# Side-chain swaps in a nanobody against acyl carrier protein

The target was acyl carrier protein.

Target sequence: MIDRIRTLLSGHPMIPLDFSALSDDANLYDAGLTSFASVQMMLALEEEFDIEFPEAMLTRRTFASLANIADAVTQITRKAA

Starting nanobody, numbered sequentially rather than by an antibody scheme: QVQLQESGGGLVQAGGSLRLSCAASGSIESVDFMGWYRQAPGKQRELVAVIDSEGTEYADSVKGRFTISRDNAKNTVYLQMDSLRPEDTAVYYCNAAIVDDKIKLYWGQGTQVTVSS

Computed backbone of the complex, before any changes:
């Protein structure tokens, strides 16, 4: 899951972070994730995995690291199954 | 709450121009950025252009042809679309975002743009 997410986000032209250089637990906001880029990231994830993030998950904490994102996406896709 | 109203869509010949408008109302003081997305049938929704207090960004497919601008007095964002091509045919959606401790997105109803050859 995390490797797929890392690949997806590394290819996104509007998210100017080097995800290949970040650990799974690295805080993305400390690494320079902007408000705009966080929204682009959320939308890219919804499109890639054909999901909608629940309103309760739309928080800074959810998008604070690749590990947090993977946990959220896994939780949503597991329930859909 | 932010309400968005799009207008300006329609049918146009290839090479022509259209200007889309998106009027914002409600709690607009908190809006971090606004932009335009489009979705053609059978395709994924894609970002077209975005504007905030720092500047503008465009998708590579529209650079040099589309211009996003803002009229702060009217709380309205515009998308000037020039040199239109049939592949620009899509429903265009206005978007506004508030990003603080929570992430909130607001979408308009969409306006159809059809470019005939």
């Amino acid at each position: 899951m995390i490797d797929r997410i890392r690949t997806l986000l590394s290819g996104h032209p509007m998210i100017p972070l080097d995800f290949s250089a970040l650990s799974d637990d690295a805080n993305l906001y400390d690494a320079g994730l902007t408000s705009f880029a966080s929204v682009q990231m959320m939308l890219a994830l919804e499109e890639e995995f054909d999901i909608e993030f629940p309103e309760a998950m739309l928080t800074r904490r959810t998008f604070a690291s690749l590990a947090n994102i993977a946990d959220a996406v896994t939780q949503i896709t597991r329930k859909a199954a | 709450q932010v309400q968005l109203q799009e207008s300006g869509g329609g049918l146009v010949q290839a090479g022509g121009s259209l200007r889309l408008s998106c009027a914002a109302s409600g709690s607009i003081e908190s809006v971090d950025f606004m932009g335009w997305y489009r979705q053609a049938p059978g395709k994924q929704r894609e970002l077209v252009a975005v504007i905030d207090s720092e500047g503008t960004e465009y998708a590579d497919s529209v650079k040099g042809r589309f211009t996003i601008s803002r009229d702060n007095a009217k709380n309205t964002v515009y998308l000037q679309m020039d040199s239109l091509r049939p592949e620009d045919t899509a429903v265009y959606y206005c978007n506004a975002a508030i990003v603080d401790d929570k992430i909130k997105l607001y979408w308009g109803q969409g306006t159809q743009v059809t470019v005939s050859s």

All structures and binding outcomes were computed with a model, and none was measured.

## Step 1

Four swaps were made to the binder: V to H at position 50, E to K at 57, V to Y at 99 and D to E at 101. Predicted binding improved, and this design became the baseline.

Binder V99 had touched only target S35, whereas Y99 hydrogen-bonded to target Y29 and S38 and also lay against S35, V39 and R60. Binder K57 joined H50 on target F36, and binder E101 kept the backbone hydrogen bond to target R60. Tyrosine's reach and hydroxyl plausibly suited this partly polar patch, though no swap was tested alone.

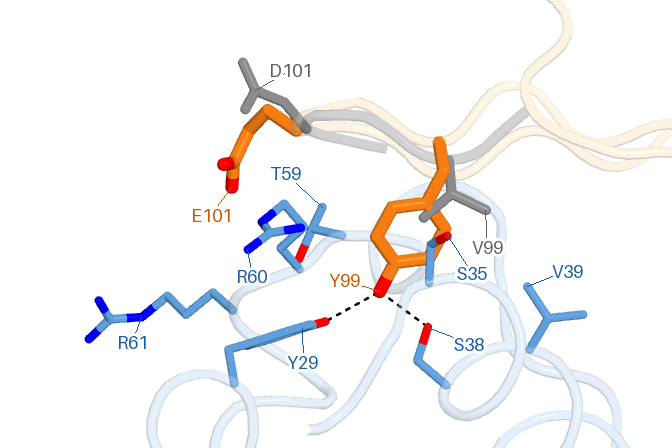
V to Y at position 99 and D to E at 101, with old side chains gray, new ones orange and target residues, including Y29, S38 and R60, blue. In every panel, a dashed line is a polar contact in that particular model; some don't hold up in repeat predictions, and the text doesn't count them.

## Step 2

Benchmarked against the baseline, the variant with Y to I at position 99 and L to Y at 105 ranked far lower for predicted binding.

Binder I99 reached only target S35 and had no hydroxyl to offer Y29 or S38. Binder position 105 still met target V39 and M42, so the loss at 99 seemed the likelier cause.

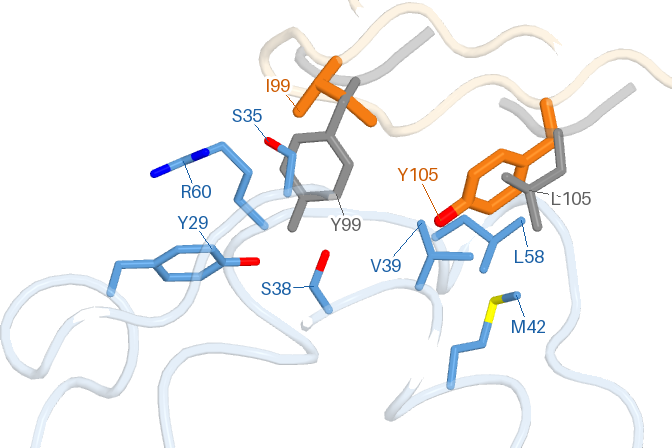
Y to I at position 99 and L to Y at 105, with target Y29, S35, S38, V39 and M42.

## Step 3

Swapping Y to F at position 58 and I to L at 103 was predicted to make the binder inferior to the baseline.

Binder I103 had nestled against target L58, T59 and F63. Leucine kept the backbone hydrogen bond to L58 but leaned on target V39 instead, which binder Y99 stopped touching. Side-chain shape therefore appeared to matter here. Binder position 58 only grazed target M14 with either ring.

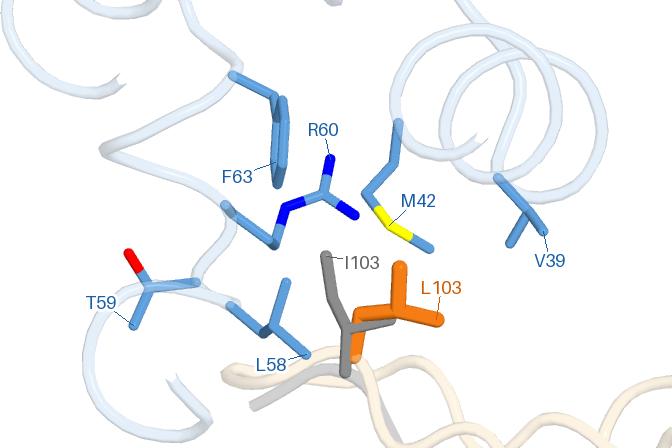
I to L at position 103, with target V39, L58, T59 and F63.

## Step 4

The binder received F to Y at position 33, K to R at 57, Y to H at 58 and L to F at 105. The computed outcome was a steep decline in binding.

The model could not place this variant reliably, so its contacts were unknown. In the baseline, binder F33 and L105 both bordered target V39, where larger side chains may have caused crowding.

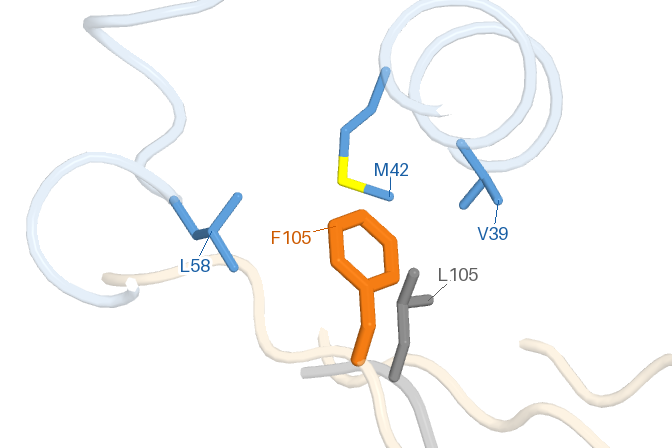
L to F at position 105, with target V39, M42 and L58.

## Step 5

Against the baseline, the variant with A to P at position 59 and D to G at 100 ranked higher for predicted binding. Both swaps were carried forward.

Binder A59 had only brushed target M14, while proline's nonpolar ring settled against that methionine. Binder position 100 stayed at the fringe of target R60. The added hydrophobic contact may have helped, as may a change in loop flexibility from glycine.

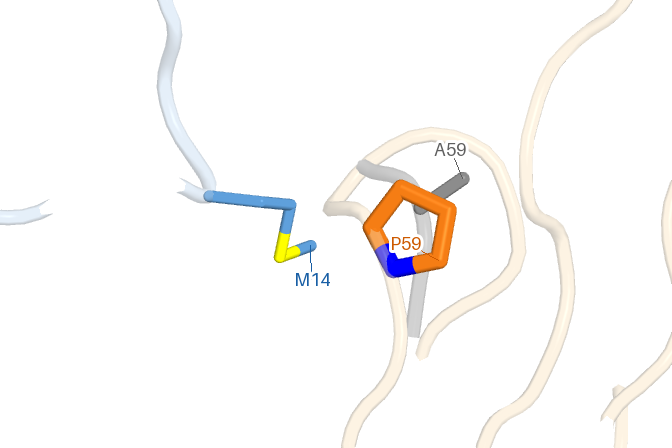
A to P at position 59, with target M14.

## Step 6

Swapping K to Y at position 57, Y to F at 99, I to E at 103 and L to V at 105 left modelled binding far inferior to the baseline.

No dependable binding arrangement emerged. On chemical grounds, binder F99 lacked the hydroxyl for bonding to target Y29 and S38, and binder E103 would have brought a charge beside hydrophobic target L58 and F63. Neither could be singled out.

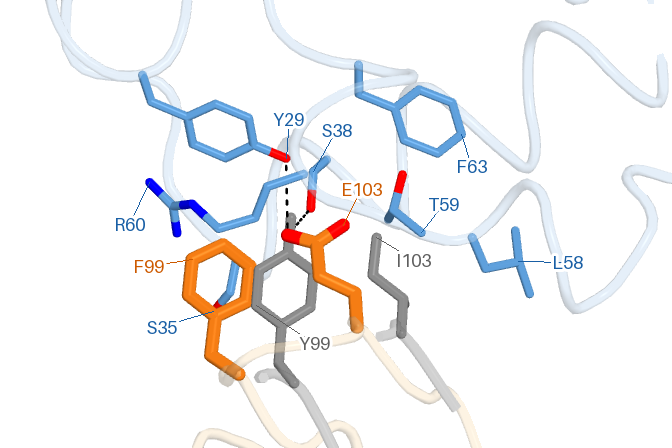
I to E at position 103 and Y to F at 99, with target Y29, S38, L58 and F63.

## Step 7

Two swaps were made: Y to F at position 58 and G to Y at 100. Predicted binding declined.

These binder positions remained marginal to target M14 and R60, respectively. Neighbouring binder E101 stopped resting against R60, but the contacts offered no clear explanation.

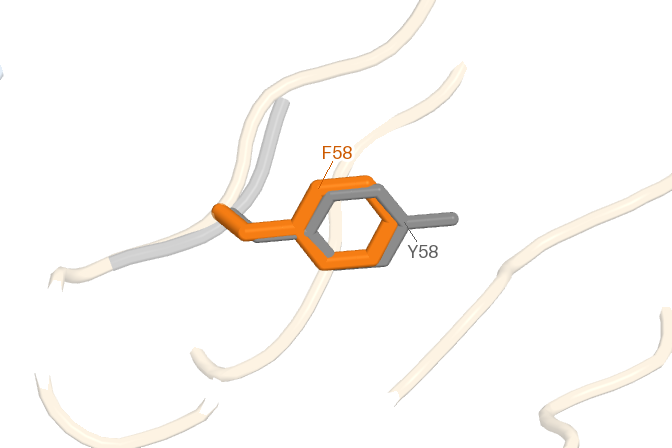
Y to F at position 58, with no target residue near enough to draw.

## Step 8

Compared with the baseline, the variant with H to Y at position 50 and Y to F at 58 ranked much lower for computed binding.

Binder Y50 met target F36 as histidine had, and binder F58 still skimmed target M14. Binder E101 again lost its packing against target R60. These modest changes did not account for so large a drop.

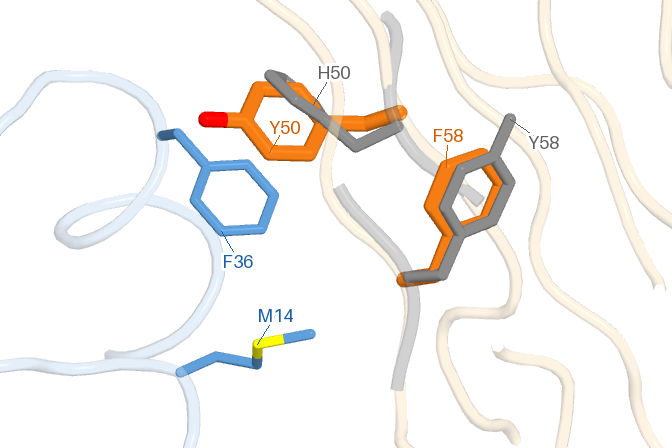
H to Y at position 50 and Y to F at 58, with target M14 and F36.

## Step 9

With F to S at position 33 and I to L at 103, the binder was predicted to be weaker than the baseline.

Binder F33 had covered target S35, F36 and V39, whereas serine made no lasting contact. Binder L103 again shifted to target V39. Although unchanged, binder Y99 lost its hydrogen bonds to target Y29 and S38, suggesting that bulk at 33 helped hold it in place.

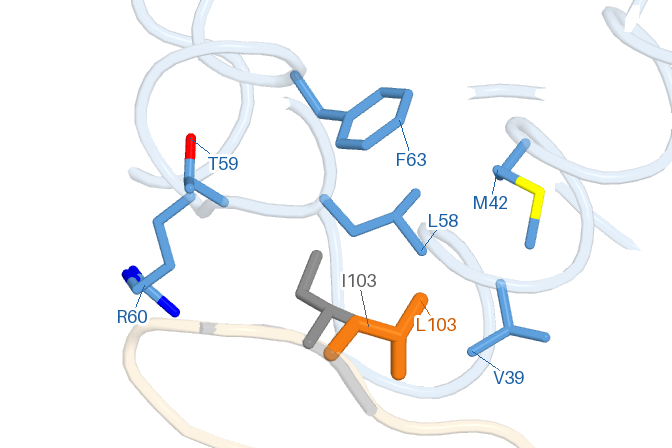
I to L at position 103, with target V39, M42, L58 and F63.

## Step 10

The binder was given H to V at position 50 and E to D at 101, restoring the starting residues. The result was a large decline in predicted binding.

Binder V50 still touched target F36. The shorter binder D101 kept its backbone bond to target R60 but no longer packed against it. At least one of these step 1 positions apparently mattered alongside Y99, though the contacts did not settle which.

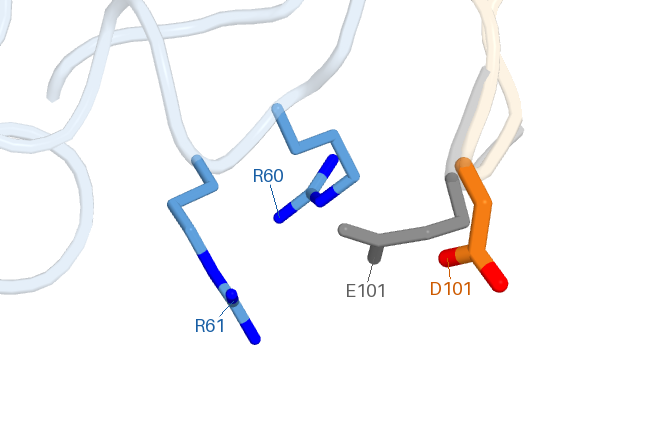
E to D at position 101, with target R60 and R61.

## Step 11

Benchmarked against the baseline, the variant with F to W at position 33, K to H at 57, G to P at 100 and I to V at 103 ranked far lower for modelled binding.

Its placement was too uncertain to yield contacts. Tryptophan may have been too large beside target F36, or proline may have distorted the loop that bonded to the backbone of target L58 and R60.

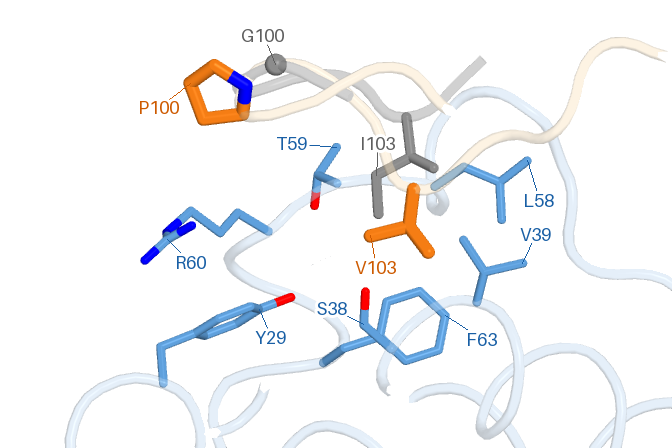
I to V at position 103 and G to P at 100, with target Y29, L58, R60 and F63.

## Step 12

Swapping F to G at position 33 and H to Q at 50 made the binder inferior to the baseline in predicted affinity.

Binder Q50 stayed against target F36, but glycine gave up the contacts with target S35, F36 and V39. As in step 9, binder Y99 lost its hydrogen bonds, strengthening the inference that position 33 supported it.

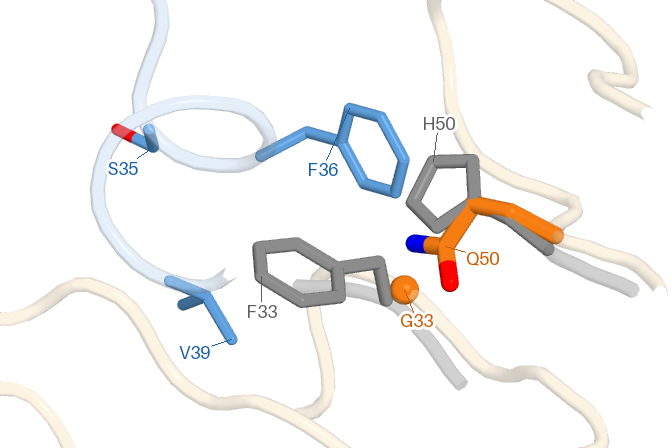
F to G at position 33 and H to Q at 50, with target S35, F36 and V39.

## Step 13

Two swaps were introduced: F to T at position 33 and I to N at 103. Computed binding fell sharply.

The model found no trustworthy complex. Both swaps put polar side chains where hydrophobic ones had met target F36, V39, L58 and F63, which probably suited those surfaces poorly.

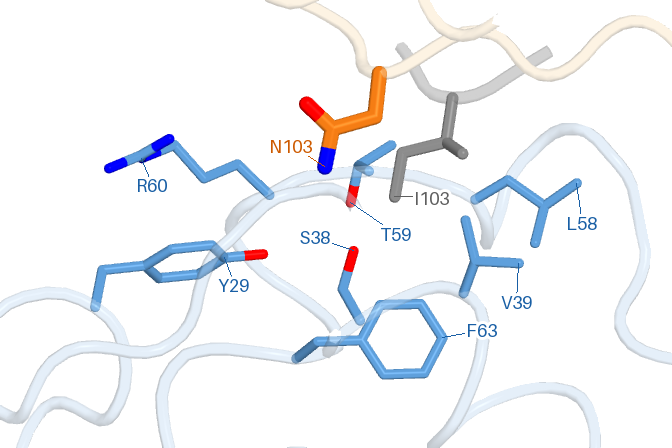
I to N at position 103, with target V39, L58, T59 and F63.

## Step 14

Relative to the baseline, the variant with F to L at position 33, Y to I at 99, I to Q at 103 and L to M at 105 ranked far lower for predicted binding.

Binder I99 touched target S35, S38 and V39 without hydrogen bonding, and binder L33 reached only S35. Binder Q103 kept isoleucine's partners and added target M42, but set an amide among largely nonpolar residues. Binder M105 traded target V39 for L43, and binder E101 lost its packing against target R60. Losing tyrosine was a plausible contributor, as in step 2.

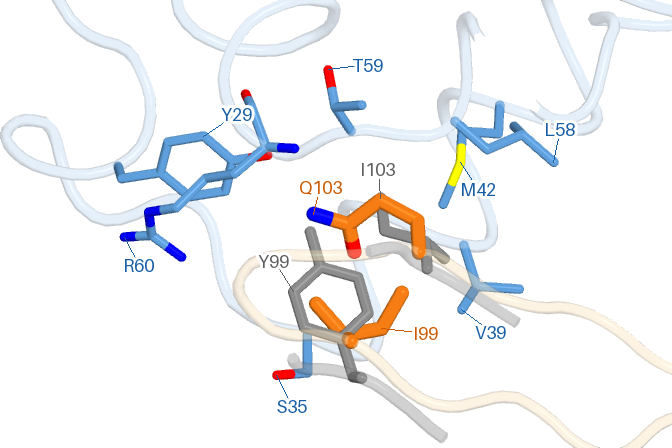
I to Q at position 103 and Y to I at 99, with target Y29, S35, V39, M42 and L58.

## Step 15

Swapping F to L at position 33 and K to Y at 104 was predicted to make the binder superior to the baseline. Both swaps were kept.

Binder L33 held target S35 and F36 but released V39. Binder Y99 retained its hydrogen bonds while losing contact with target R60, so leucine seemed bulky enough to support it. Binder Y104 lightly brushed target E55, where lysine had made no stable contact. The contacts did not clearly explain the gain.

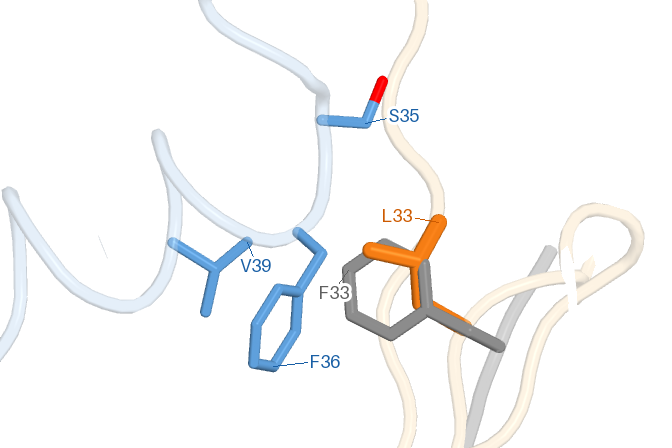
F to L at position 33, with target S35, F36 and V39.

## Step 16

The binder received Y to T at position 99 and E to Y at 101. The predicted outcome was a large decline in binding.

Binder T99 hydrogen-bonded to target S35 but no longer reached Y29, S38 or V39. Binder Y101 preserved the backbone bond to target R60. A hydroxyl on a short side chain apparently could not replace tyrosine, although the swap at 101 may have contributed.

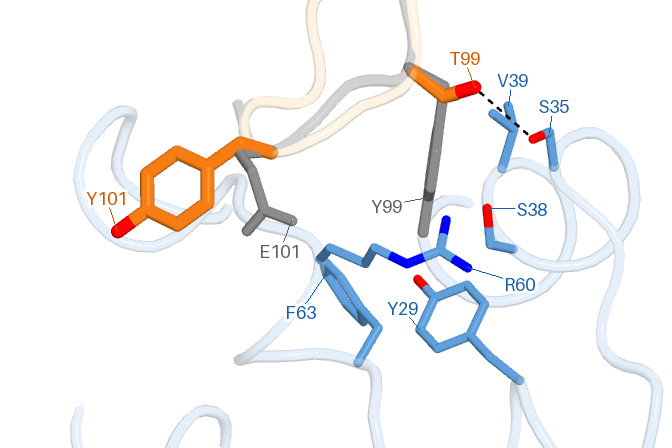
Y to T at position 99 and E to Y at 101, with target Y29, S35, S38, V39 and R60.

## The best design

The step 15 design was the best overall, with a confidently modelled interface and predicted binding far above the start. It carried L33, H50, K57, P59, Y99, G100, E101 and Y104 from steps 1, 5 and 15.

Final sequence: QVQLQESGGGLVQAGGSLRLSCAASGSIESVDLMGWYRQAPGKQRELVAHIDSEGTKYPDSVKGRFTISRDNAKNTVYLQMDSLRPEDTAVYYCNAAIYGEKIYLYWGQGTQVTVSS

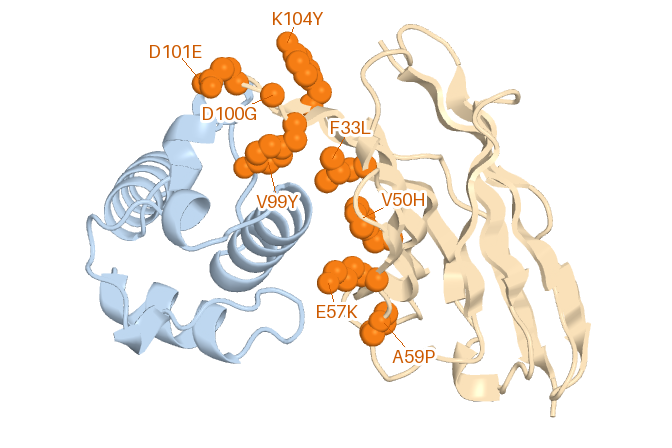
The whole final complex, with the target pale blue, the binder pale orange and side chains that differ from the start as orange spheres.

## What this target wants from a binder

The predictions favored tyrosine at binder position 99, spanning target S35 and V39 and hydrogen-bonding to Y29 and S38. They favored isoleucine at 103 against target L58, T59 and F63, with the backbones of binder 101 and 103 bonded to target R60 and L58.

Around target F36, they favored leucine or phenylalanine at binder 33, together with H50 and K57. Binder H50 and E101 were supported as a pair, as were P59 and G100. Binder L105 covered target M42. In the unchanged framework, Y37 and Q44 hydrogen-bonded to target Q40 and E47, L47 met target M14 and F36, and W107 met target L43.

The predictions argued against replacing binder Y99, shrinking position 33 to glycine or a small polar residue, and putting leucine or a polar side chain at 103. Variants that replaced H50 or L105 also ranked lower. Because every step combined swaps, these preferences remained inferences from recurring patterns.